# Fitting a minibinder to ATP synthase subunit F

How can a small helical protein cover a greasy surface that has charged residues around it? That is the problem posed by this site on A-type ATP synthase subunit F from Haloferax volcanii, where leucine, isoleucine and phenylalanine lie alongside arginine and aspartate.

Target sequence: MSQEIAVIGSPDFTTGFRLAGVRKFENVPDEAKDDELDEAVTRTLEDEDVGIIVMHEDDLDHLSRNARQSVERSIEPTLVTLGGSGGASGLRDQIKRAIGIDLMDE

Starting binder, 63 residues: SPLAITKEEIEDARRRAEEVLEENAEEMKREGKDSPEGVREILDGVFLVFLLRIRMEKKRALQ

Predicted structure:
């Protein structure tokens, strides 16, 4: 029953996905990530309804080693990371890598 | 590949994402996301979600 997409990150990161109909969120503000992100990721990995986790690439640096390995190695749910290559154009490159398409037709 | 997203599916996902933005224009304004940059950001995120859902559906159909 892994039909849902979950988004984990700051409210600025998660807001756009809510408009897309994403129903599973862990809103963790930047100042709380070192303290709360491990548990947020763990809860999401344990949610049987979640098939994909979306996170900003930089947020992985706030996870403990064990939590990071767990989310990176998970087959279901599968992690998709965004960001890290500079601004808005980075999202299109991340989409291309995650699903193997060229959004601009080359 | 049975997991490949076709050109028609990509175009449909883009059209649906544009419809979402139109349907939510007032909420986008309230969120401060009605600038050209904000619109692009939301459009790309919605488009990603729709493409990921297509991929998930195809993967489930193979199991």
């Amino acid at each position: 029953m892994s039909q849902e997409i979950a988004v984990i990150g700051s409210p600025d990161f998660t807001t756009g996905f809510r408009l897309a109909g994403v129903r599973k969120f862990e809103n963790v503000p930047d100042e709380a990530k070192d303290d709360e992100l491990d548990e947020a990721v763990t809860r999401t990995l344990e949610d049987e309804d979640v098939g994909i986790i979306v996170m900003h690439e930089d947020d992985l640096d706030h996870l403990s080693r064990n939590a990071r390995q767990s989310v990176e190695r998970s087959i279901e749910p599968t992690l998709v990371t965004l960001g890290g290559s500079g601004g808005a154009s980075g999202l299109r490159d991340q989409i291309k890598r995650a699903i193997g398409i060229d959004l601009m037709d080359e | 590949s049975p997991l490949a997203i076709t050109k028609e599916e990509i175009e449909d996902a883009r059209r649906r994402a544009e419809e979402v933005l139109e349907e939510n224009a007032e909420e986008m304004k309230r969120e401060g996301k009605d600038s050209p940059e904000g619109v692009r950001e939301i459009l790309d995120g919605v488009f990603l979600v729709f493409l990921l859902r297509i991929r998930m559906e195809k993967k489930r159909a193979l199991q």

Every structure and effect on binding here comes from computation rather than experiment. Each mutant is made from, and compared with, the parent sequence, meaning the best design so far.

## The two helices and the leading loop

If M56I goes into the binder, is the complex more or less stable? It is predicted to be about equally stable. Met56, on helix 2, lies against target Gln3, Ile5, Gly51 and Ile52. Isoleucine keeps all but Gly51, suggesting that either hydrophobic side chain can cover this patch. Met56 stays.

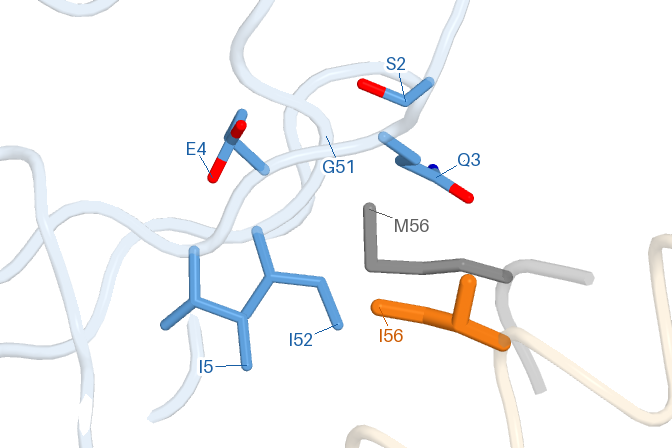
M56I near target Gln3, Ile5, Gly51 and Ile52, with the old side chain gray, the new one orange and target residues blue. Each close-up shows one of several predicted models, with close polar atoms joined by dashes; only those that persist from model to model count as bonds in the text.

True or false: I10F costs the binder some binding. False; modelled binding is retained. Ile10, on helix 1, has no stable partner, whereas phenylalanine reaches target Leu103. The binder also shifts and loses other contacts, including its Glu31 salt bridge to target Arg18, so gains and losses may cancel. The edit is dropped.

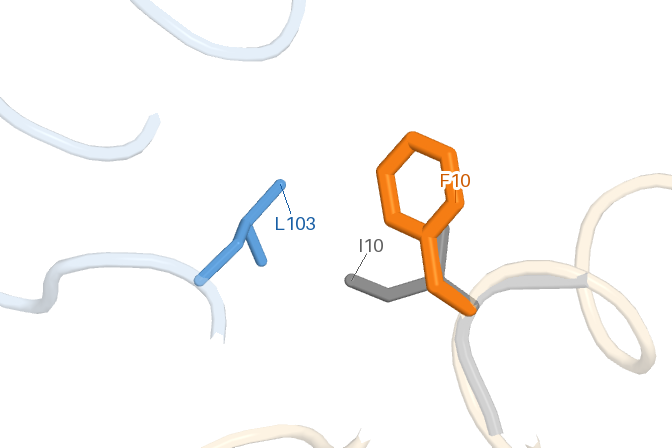
I10F beside target Leu103, with the old binder overlaid on the new pose.

What's the binding verdict on G38F? Indifferent: no real change is predicted. Neither glycine nor phenylalanine at this helix 2 position holds a contact with the target, so the added ring apparently has nothing to cover. Gly38 stays.

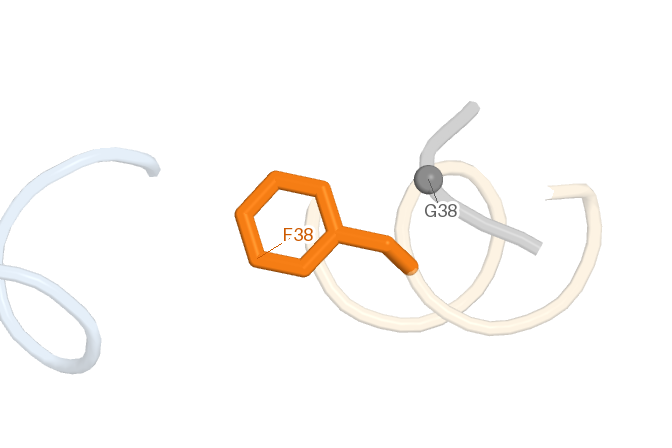
G38F, with no target residue near enough to draw.

Is the mutant carrying R14E and R53M a gain or a loss for binding? Probably a loss, by prediction. On helix 1, Glu14 forms a salt bridge to target Arg92, where Arg14 had no lasting contact. On helix 2, Met53 still touches target Ile5 but lacks arginine's hydrogen bond to the target Gly21 backbone. The binder shifts, and its Leu52 leaves target Ile5 and Ile52. This pair alone cannot assign blame, and it is set aside.

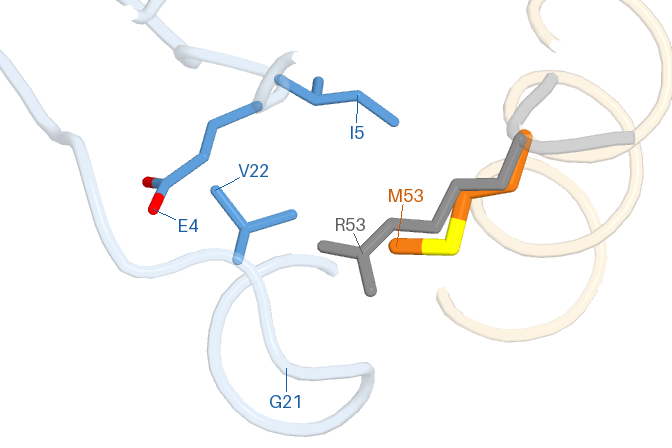
R53M near target Glu4, Ile5, Gly21 and Val22.

Does I5K make the complex more or less stable? Computed stability is about the same. Binder Ile5, in the leading loop, rests on target Ile99, and lysine gives up that contact. Binder Ile10 now meets Ile99, which may compensate. The parent sequence keeps Ile5.

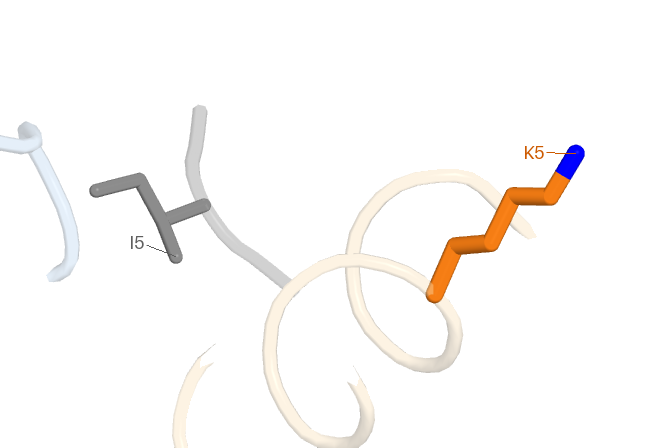
I5K, with the old binder overlaid on the new pose and no target residue near enough to draw.

True or false: R53E together with M56R costs binding. True, and the predicted loss is large. In the parent sequence, Arg53 hydrogen-bonds to the target Gly21 backbone, and both Arg53 and Met56 lean on target Ile5. The mutant cannot be placed reliably, so its contacts are unknown. Glutamate cannot donate that hydrogen bond, and Arg56 would bring charge to a largely hydrophobic patch. Either could hurt, and both are discarded.

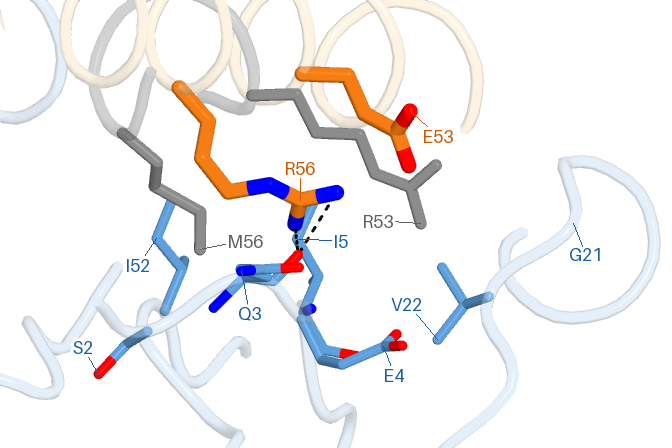
R53E and M56R near target Gln3, Ile5, Gly21, Val22 and Ile52.

## Along helix 1

What's the verdict on V20L? Predicted binding hardly changes. Val20 only grazes target Leu19, and the longer leucine settles against it. Elsewhere, binder Asp44 and Leu48 lose contact with target Leu91 and Ile95, respectively, perhaps offsetting the closer fit. Val20 stays.

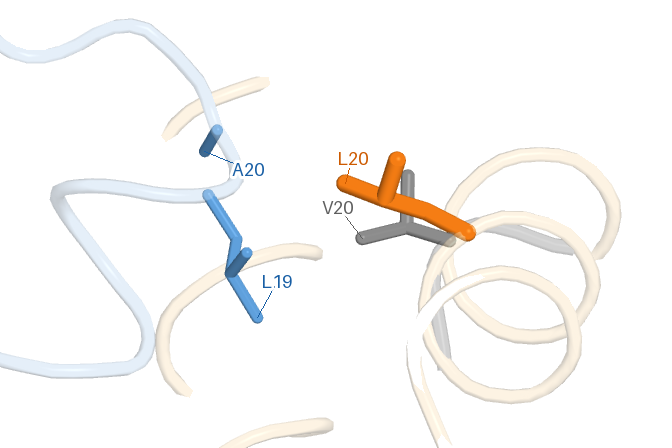
V20L beside target Leu19 and Ala20.

Is R14E alone a gain or a loss for binding? A predicted gain. Neither residue contacts the target steadily in this comparison, but target Arg92 is nearby, and replacing a positive charge with a negative one plausibly turns repulsion into attraction. Binder Phe47 also picks up target Leu91. R14E enters the parent sequence, and its result points to R53M as the likely liability in the earlier pair, at least in that setting.

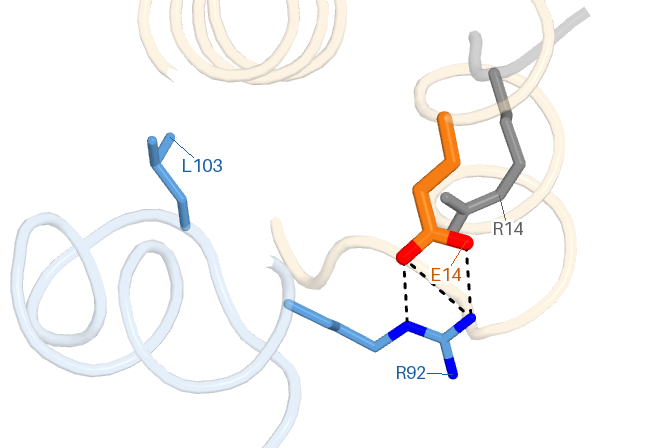
R14E near target Arg92 and Leu103.

If E14Q follows, is the complex more or less stable? Less stable, in the model. Glutamine resembles glutamate in size but is neutral, and neither holds a steady contact here. The binder shifts, separating its Lys33 from target Asp12 and its Ile42 from target Thr15. The inference is that the negative charge itself helps, beyond the removal of arginine. Glu14 stays.

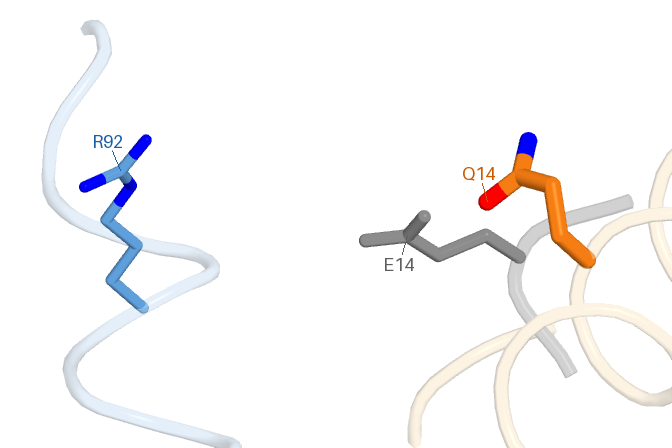
E14Q near target Arg92.

## The hydrophobic face of helix 2

True or false: V49A costs the binder some binding. False; it is predicted to gain binding. Val49 presses against target Phe17, Ala20 and Val22, which alanine merely brushes. Meanwhile, binder Val46 reaches target Gly16, and binder Lys33 trades its salt bridge with target Asp12 for a hydrogen bond to Thr15. A smaller side chain may let the helix seat more comfortably. V49A is carried forward.

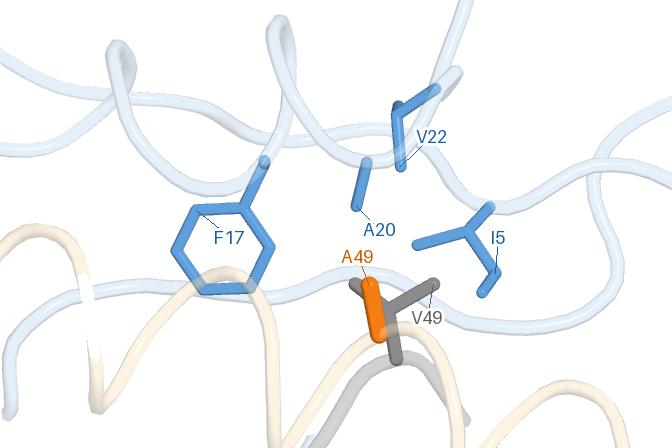
V49A among target Ile5, Phe17, Ala20 and Val22.

What's the verdict on E8K combined with A49V? Unfavorable: weaker binding is expected. Position 8, on helix 1, has no regular target partner with either charge. Val49 regains target Phe17, Ala20 and Val22, but binder Lys33 loses its bond to target Thr15. A salt bridge from Glu14 to target Arg92, present in the current parent sequence, also disappears. Undoing the helpful V49A could explain the loss, though the share of E8K is unknown. Neither edit is kept.

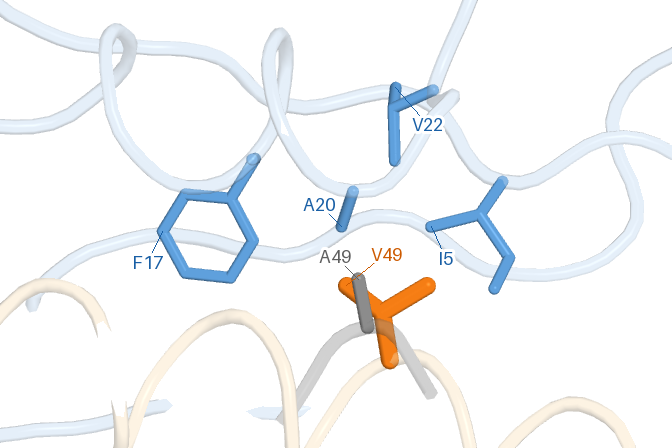
A49V among target Ile5, Phe17, Ala20 and Val22.

Would you call L51F a gain or a loss for binding? A loss, as computed. Leucine and phenylalanine both lie against target Ile95, so the ring finds no new partner. The links from binder Glu14 to target Arg92 and from binder Lys33 to target Thr15 both break, possibly because the extra bulk disturbs the fit. Leu51 stays.

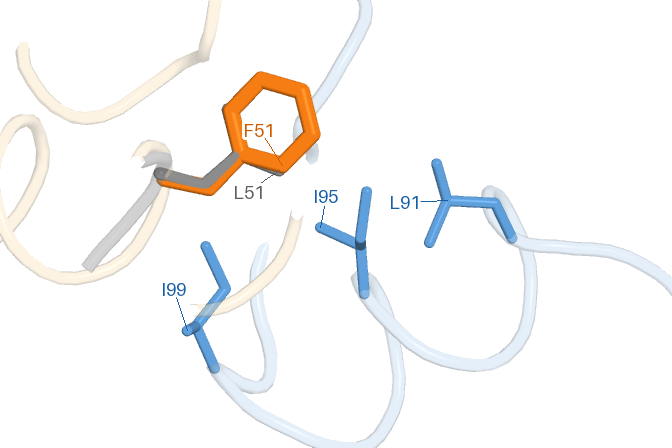
L51F near target Leu91, Ile95 and Ile99.

## The middle of helix 1 and the C-terminal part of helix 2

With A13S in the binder, is the complex more or less stable? It is predicted to be more stable. Serine adds a hydroxyl to helix 1, but neither residue engages the target consistently, and no other contact changes. The contacts do not explain this gain. A13S joins the parent sequence.

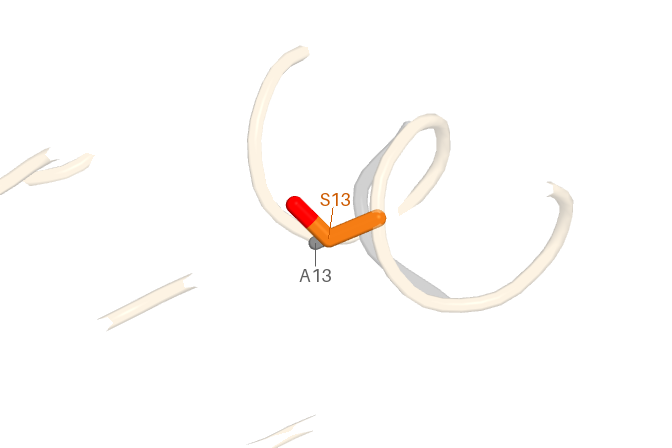
A13S, with no target residue near enough to draw.

True or false: R53M together with R55Y costs binding. False; predicted binding improves. Arg53 and Arg55 hydrogen-bond to the target backbone at Gly21 and Ile99, respectively, and Arg55 also touches target Ile101. Both bonds go, but Met53 lies against target Gly21 and Val22, while Tyr55 spreads over target Ile52, Ile99 and Ile101.

Burying more nonpolar surface plausibly outweighs the lost bonds. Because R53M earlier accompanied a probable loss, tyrosine is a tempting explanation, but neither edit is tested alone and the credit belongs to the pair. Both are kept.

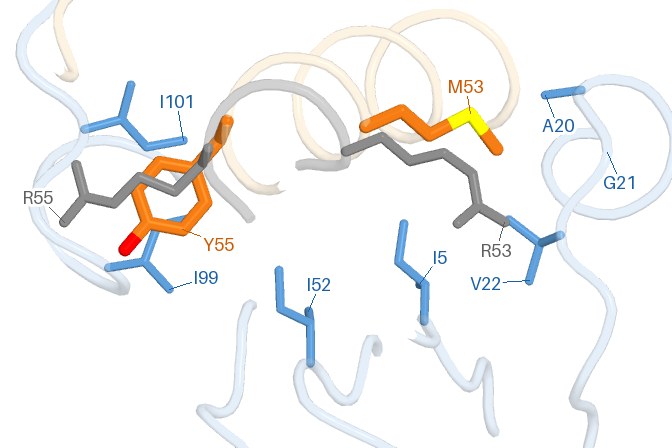
R53M and R55Y near target Gly21, Val22, Ile52, Ile99 and Ile101.

## The whole interface

The best design carries A13S, R14E, V49A, R53M and R55Y. It is predicted to bind far better than the starting binder, and its interface is modelled with confidence.

Final sequence: SPLAITKEEIEDSERRAEEVLEENAEEMKREGKDSPEGVREILDGVFLAFLLMIYMEKKRALQ

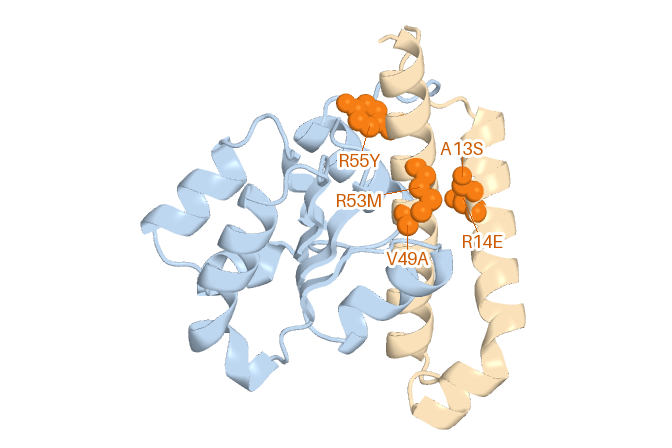
The final complex, with the target pale blue, the binder pale orange and side chains that differ from the start as orange spheres.

What does this target want from a binder? The predictions favor a hydrophobic helix 2 as the main contact surface. Binder Val46 and Phe50 cover target Ala20, Phe47 meets target Leu91, and Leu48 reaches target Phe17, Leu82, Leu91 and Ile95. Binder Leu52 and Met56 share target Ile52. Size matters along this face: small alanine is preferred at 49 and leucine at 51, while methionine at 53 and tyrosine at 55 are favored together.

Around that core, the favored design places Ile5 and Ile10 against target Leu103, Val20 and Asn24 against target Leu19, Glu27 opposite target Arg18, and Lys33 on target Thr15. The predictions also prefer a negative charge at binder position 14, near target Arg92, and serine at 13 for reasons that remain unclear.

They disfavor extra bulk at 49 or 51, neutralizing Glu14, and especially the charged combination of Glu53 and Arg56. Larger hydrophobic side chains at 10, 20 or 38 bring no predicted benefit, even where they add a contact.